The target is a bacterial ClbS/DfsB family four-helix bundle protein.

Target sequence: MTLQEIIADIHALNEDLEAYERKYGVLSETFYESYTSGEEPEDDTWMPDWADWAGAYKILFRRREQYPRAIQALRE

Starting nanobody, numbered sequentially along the chain: EVQLVESGGGLVQPGGSLRLSCAASGFTFDYHAMSWVRQAPGKGLEWVATINDEGDRIDYVDSVKGRFTISRDNAKKSLYLQMNSLRAEDTAVYYCAKASGLFDDDKYRGQGTLVTVSS

Co-folded model of the target and the binder:
């Protein structure tokens, strides 16, 4: 991925995470800890959102790991 | 722009099978959980199945468990629903959808493909 693509993904993922945080009333870190421990929503209709929220949170960390490497490559 | 194009619907007899496909473009398919939802005539949207970004966590509504299989191919940006042992109550327009917001608005879902299960 290019540096520009990494930055664009980070921005888009943060927007998605903020929307889910507002909708479900907890910050993404709290949600993710419960989700990965196996908690399921009381309302089955939330499952599409929760699956997407967990994926967005996971990928954000991958992009944030990629970002410093891409910056270092430019300086070299 | 986001595009989702469903196909594979048709008329089948009870006990029959169909395979639905969805071609996605205009967004990063690989990051997003994808869902199938359906709308029976005169009814609201019902969630059917969800598959996460990597395809390793899958959930179904109870009424389709053991009969329907959701899958995805991230290289082809495609989503699938294998429907077996079809029943009359499965008759609906089936939509593939990018996961979030499905039940509040029709944002990021396709035009649908009609499945009719009838003798």
């Amino acid at each position: 991925m290019t540096l520009q693509e990494i930055i664009a993904d980070i921005h888009a993922l943060n927007e998605d995470l903020e929307a889910y945080e507002r909708k479900y009333g907890v910050l993404s870190e709290t949600f993710y800890e419960s989700y990965t421990s196996g908690e399921e929503p009381e309302d089955d209709t939330w499952m599409p959102d929760w699956a997407d929220w967990a994926g967005a949170y996971k990928i954000l960390f991958r992009r944030r790991e990629q970002y410093p490497r891409a910056i270092q490559a430019l300086r070299e | 722009e986001v595009q989702l194009v469903e196909s594979g619907g048709g008329l089948v007899q009870p006990g029959g099978s169909l395979r639905l496909s969805c071609a996605a473009s205009g967004f990063t398919f690989d990051y997003h959980a994808m869902s199938w939802v359906r709308q029976a005539p005169g009814k609201g949207l019902e969630w059917v199945a969800t598959i996460n970004d990597e395809g390793d966590r899958i959930d179904y509504v109870d009424s389709v468990k053991g009969r329907f299989t959701i899958s995805r191919d991230n290289a082809k940006k495609s989503l699938y629903l294998q429907m077996n042992s079809l029943r009359a109550e499965d008759t609906a327009v089936y939509y593939c959808a990018k996961a979030s917001g499905l039940f509040d608005d029709d944002k990021y879902r396709g035009q649908g493909t009609l499945v009719t299960v009838s003798s």

All structures and binding outcomes here are computed predictions, not measurements.

Trial 1 makes A33S in the starting design, which is the first template (the best design so far). A33, in the binder's CDR1, rests against target A51 and D52 and makes a backbone hydrogen bond to D52. With A33S applied, predicted binding is reduced. The variant has no reliable pose, so its contacts are unknown, but the added hydroxyl may be poorly accommodated in a snug site.

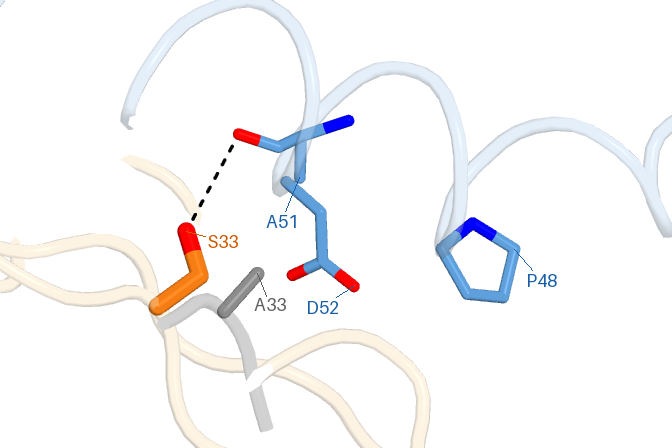
A33S beside target P48, A51 and D52, with the old side chain in gray, the new one in orange and target residues in blue. The close-ups each come from a single predicted structure, whose polar contacts are dashed; the text follows the consensus of the predictions, so the two can differ.

Trial 2 is A99W, in CDR3, where the alanine lies against target P48 and D52. Computationally, the binder carrying A99W binds less well than the template. It cannot be placed on the target with confidence. Tryptophan probably needs more room than this site offers.

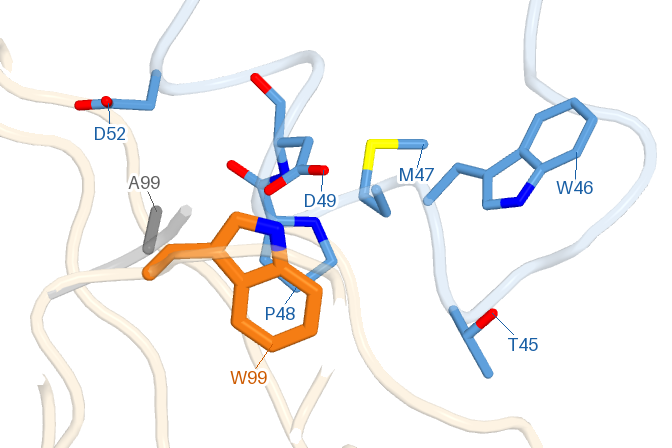
A99W laid onto the template's pose, with target T45, W46, M47, P48, D49 and D52.

Trial 3 is D59N. In CDR2, D59 touches target M47 and sits near target E40, another negative charge. Once D59N is made, the modelled interaction is strengthened, and this variant becomes the template. N59 keeps the M47 contact, although binder L102 leaves target P48 and binder D104 loses its salt bridge to target K23. The neutral amide likely relieves repulsion from E40 while preserving the side chain's shape.

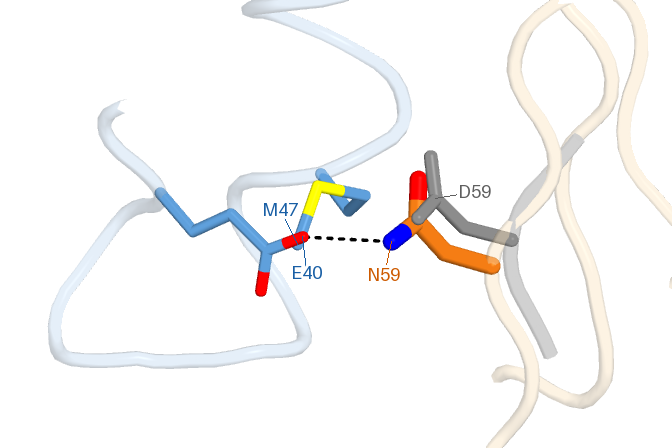
D59N with target E40 and M47.

Trial 4 is R57L. This CDR2 arginine leans on target Y35 and hydrogen bonds to its backbone. With the template as the baseline, R57L sharply lowers predicted affinity. No dependable pose emerges. Leucine is shorter and has no side-chain hydrogen bond donor, which may account for the loss.

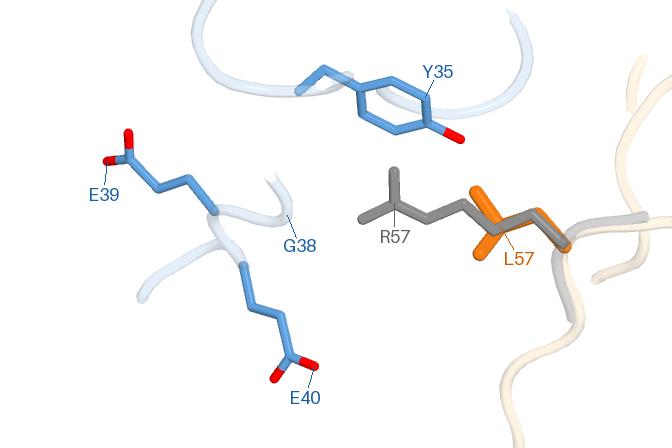
R57L with target Y35, G38, E39 and E40.

Trial 5 is F103D, replacing a CDR3 ring that contacts target T45. For the F103D variant, the interface is predicted to bind far better, and the substitution joins D59N in the template. D103 forms a salt bridge with target K23, while also coming near the negative charge of target D49. Attraction to the lysine may outweigh that repulsion, and removing a bulky hydrophobic ring from these polar surroundings may help in itself.

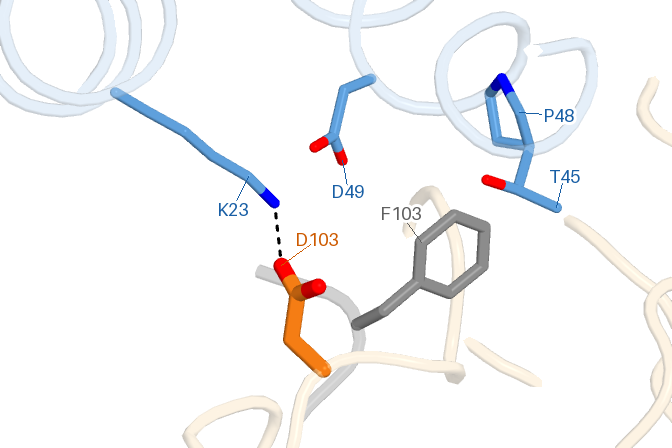
F103D with target K23, T45, P48 and D49.

Trial 6 turns to A33T, at the binder alanine that meets target A51 and D52. It is expected to hurt binding badly. The model gives no trustworthy placement. Threonine branches right beside the backbone, so it could crowd both target residues and disturb the backbone hydrogen bond to D52.

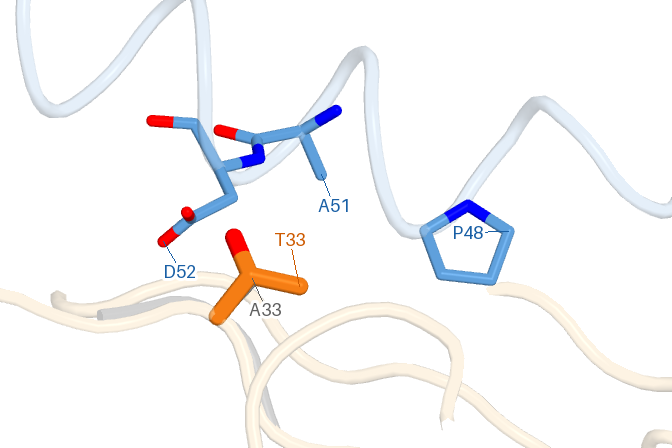
A33T laid onto the template's pose, with target P48, A51 and D52.

Trial 7 is D53Q, at a CDR2 aspartate that forms a salt bridge with target K58. With D53Q applied, predicted binding is roughly maintained, and the template keeps D53. Q53 hydrogen bonds to the side chain and backbone of target D52 and rests on target G55. These contacts appear to make up for the lost charge pair.

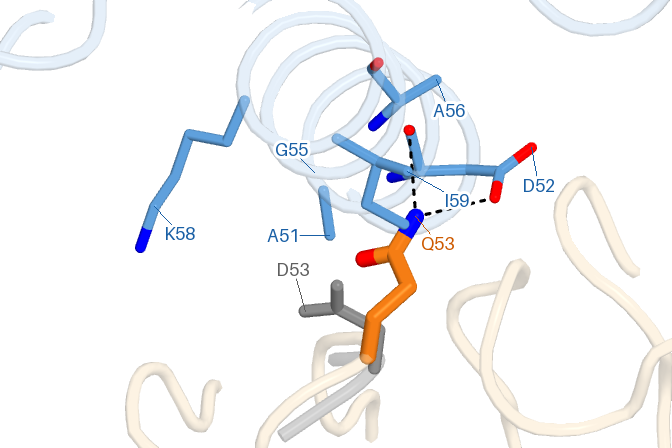
D53Q with target A51, D52, G55, A56, K58 and I59.

Trial 8 is N59L, where the template's asparagine touches target M47. Computationally, the binder carrying N59L compares very unfavorably with the template. Its pose is uncertain. Leucine might seem a natural partner for methionine, but the charged target E40 is also nearby, and the site seems to prefer a neutral, polar side chain.

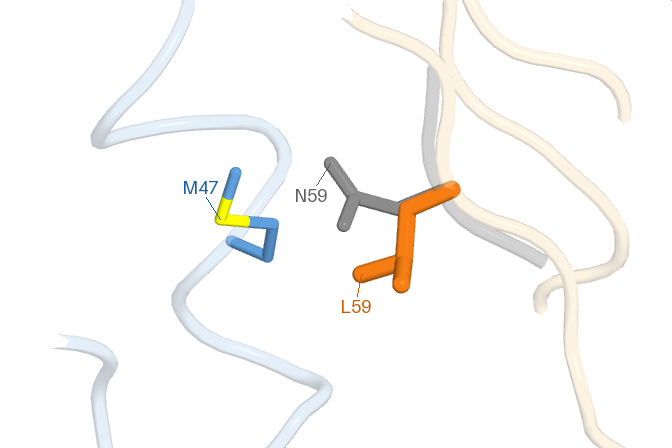
N59L with target M47.

Trial 9 is H32R, at a CDR1 histidine that hydrogen bonds to target D52. Once H32R is made, the modelled interaction is severely undermined. R32 forms salt bridges with target D16 and D52, but binder Y31 loses its hydrogen bond and packing with target D9, and binder E54 loses its bridge to target R62. Fitting in the long arginine probably shifts the binder at a cost that the new charge pairs do not repay.

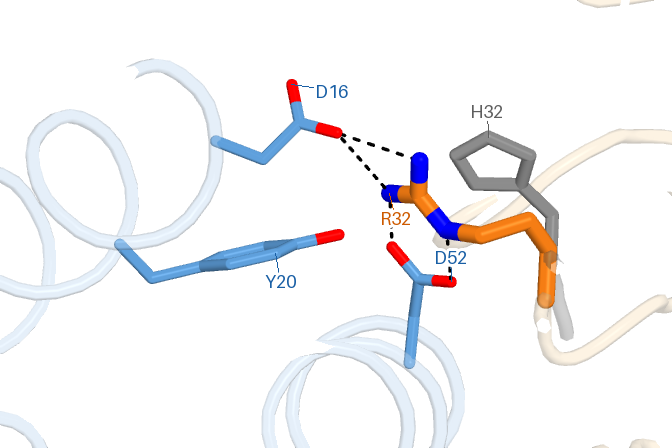
H32R with target D16, Y20 and D52.

Trial 10 is E54D. In CDR2, E54 makes salt bridges with target K58 and R62. With the template as the baseline, E54D leaves predicted affinity about level, and E54 stays. The shorter D54 pairs with K58 alone, which suggests that the reach to R62 is dispensable while an acid still engages K58.

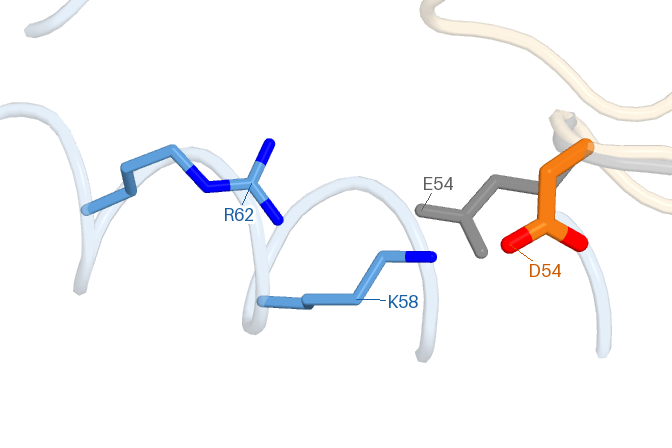
E54D with target K58 and R62.

Trial 11 is L102N, at a CDR3 leucine that now lies against target T45. The L102N variant is predicted to bind better and becomes the template. N102 only grazes target A19. Elsewhere, binder A99 gains contact with target P48, and binder D103 loses both its bridge to target K23 and its proximity to target D49. The benefit may come from the loop settling differently, since the asparagine itself touches so little.

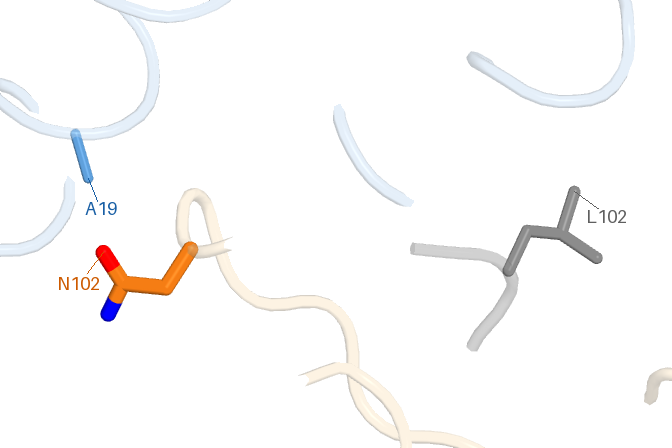
L102N near target A19, with the earlier binder laid onto the variant's pose.

Trial 12 takes up S35G, at a CDR1 serine that contacts target P48. It is expected to do considerable harm to binding. G35 makes no consistent contact. Binder T50 picks up P48 and binder S100 gains a backbone hydrogen bond to target Y20, but binder W47 leaves target D44 and M47, and binder N59 loses a hydrogen bond that it makes to target E40 in the template. The serine likely helps hold this whole patch in register.

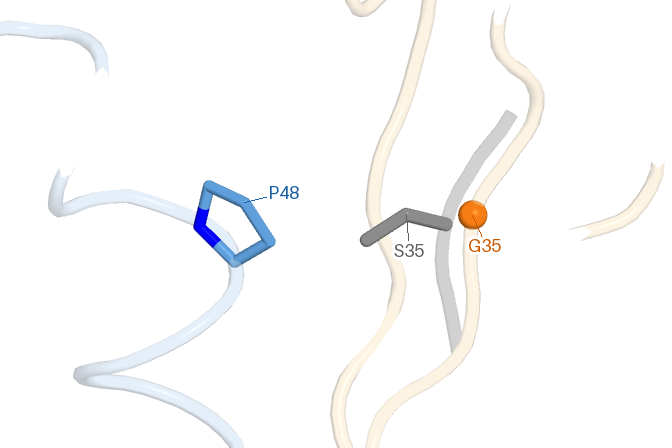
S35G with target P48.

Trial 13 is E54L, at the binder glutamate paired with target K58 and R62. With E54L applied, predicted binding is greatly reduced. L54 merely brushes K58 and can form neither salt bridge. Since aspartate is tolerated here, negative charge seems to matter more than side-chain length.

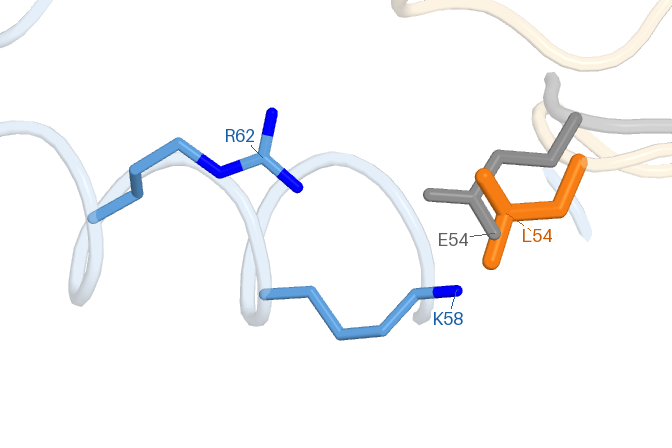
E54L with target K58 and R62.

Trial 14 is S100Y, at a CDR3 serine in only faint contact with target Y20, K23 and D49. Computationally, the binder carrying S100Y binds far less well than the template. Y100 just skims target D52, binder Y31 loses its hold on target D9, and binder D62 comes near the like-charged target D44. The large ring may tilt the binder while adding little packing of its own.

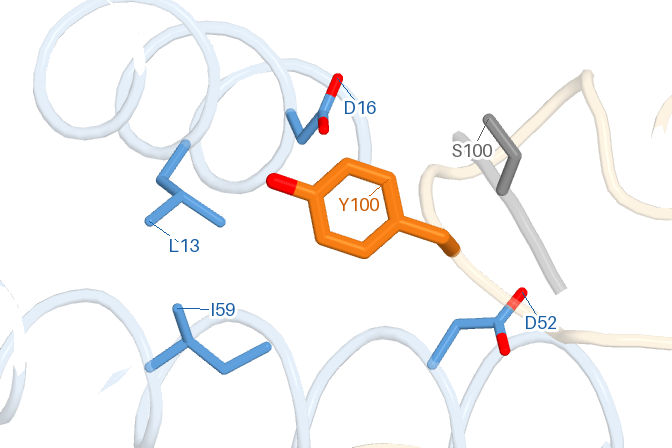
S100Y with target L13, D16, D52 and I59, the template laid onto the variant's pose.

Trial 15 is A99Y, at the binder alanine that touches target P48 and D52. Once A99Y is made, the modelled interaction is weakened. Y99 keeps P48 but loses D52. Taken with A99W, this suggests that an aromatic ring fits the site less well than a methyl group.

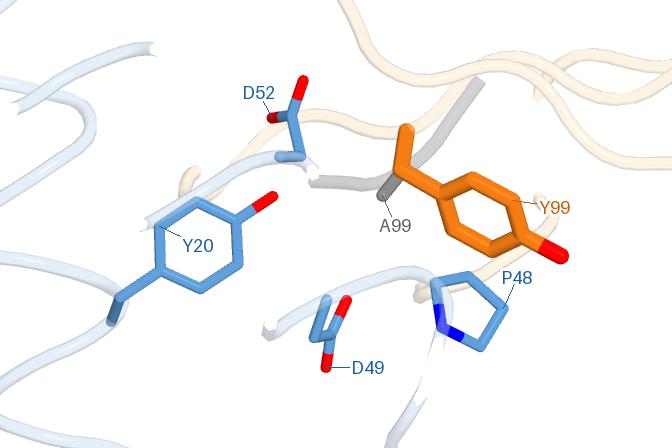
A99Y with target Y20, P48, D49 and D52.

Trial 16 is A33N. The template's alanine still sits against target A51 and D52, with its backbone bonded to D52. Relative to the template, A33N lowers predicted affinity by a wide margin. The variant finds no convincing pose. Serine, threonine and asparagine are all larger and more polar than alanine, and either property could be responsible.

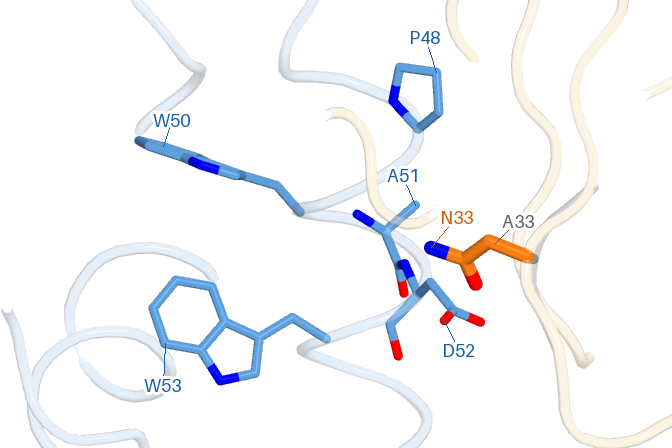
A33N laid onto the template's pose, with target P48, W50, A51, D52 and W53.

Trial 17 applies H32R to the template that now carries L102N, in which H32 still hydrogen bonds to target D52. For this variant, the interface is predicted to bind far worse. R32 again bridges to target D16 and D52, and binder Y31 again parts from target D9. This time binder A33 also loses its backbone bond to D52. The repeat supports the idea that arginine displaces its CDR1 neighbors.

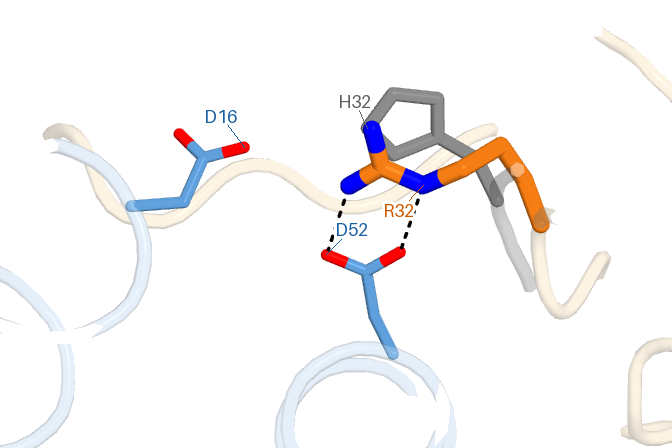
H32R with target D16 and D52.

Trial 18 concerns N102M, at the binder asparagine that lightly touches target A19. It is expected to hurt binding. M102 has no stable contact with the target. Binder T50 and S100 meet target P48 as binder A99 leaves it, and binder D103 regains its bridge to target K23. Meanwhile binder W47 loses target M47, and binder N59 loses its bond to target E40. Both leucine and methionine trail asparagine here, so a hydrophobic side chain may favor a poorer loop arrangement.

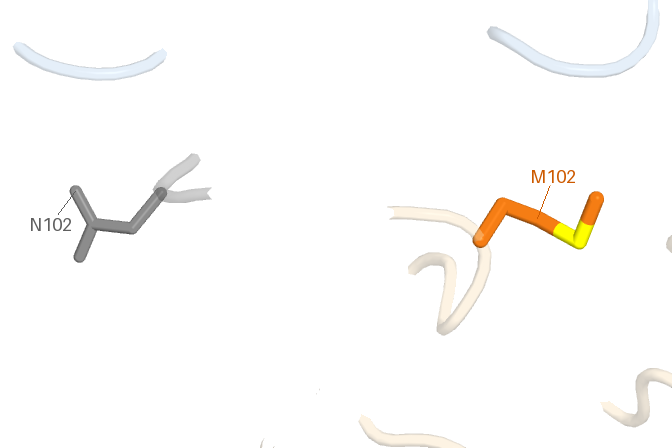
N102M with the template laid onto the variant's pose and no target residue close enough to draw.

The best design overall is D59N+F103D+L102N. It is predicted to bind far better than the starting design, and its interface is modelled with confidence.

Final sequence: EVQLVESGGGLVQPGGSLRLSCAASGFTFDYHAMSWVRQAPGKGLEWVATINDEGDRINYVDSVKGRFTISRDNAKKSLYLQMNSLRAEDTAVYYCAKASGNDDDDKYRGQGTLVTVSS

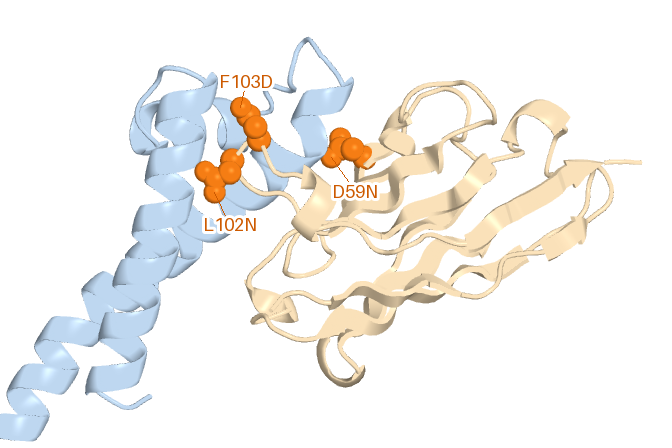
The final complex, with the target in pale blue, the binder in pale orange and the side chains of D59N+F103D+L102N as orange spheres.

The predictions favor a binder that fits closely around target P48, A51 and D52 using small side chains: alanine at binder positions 33 and 99, and serine at 35. Beside them, binder H32 hydrogen bonds to target D52, and binder Y31 bonds to target D9 and R63 while resting on target I59. The binder's framework W47 covers target D44, M47 and P48, with binder T50 also against M47. Y31, W47 and T50 are never substituted, so their importance is inferred from contacts alone.

Around this core, the predictions favor an acid at binder position 54 facing target K58, a neutral amide at 59 next to target E40 and M47, and either aspartate or glutamine at 53. They also prefer the polar binder residues R57, N102 and D103 to the hydrophobic alternatives tried, although direct contacts in the final model do not explain this.

They disfavor larger polar residues at binder position 33, aromatic rings at 99 and 100, glycine at 35, arginine at 32, and leucine at 54, 57 or 59. An added salt bridge is not expected to improve binding when it comes at the expense of the close fit nearby.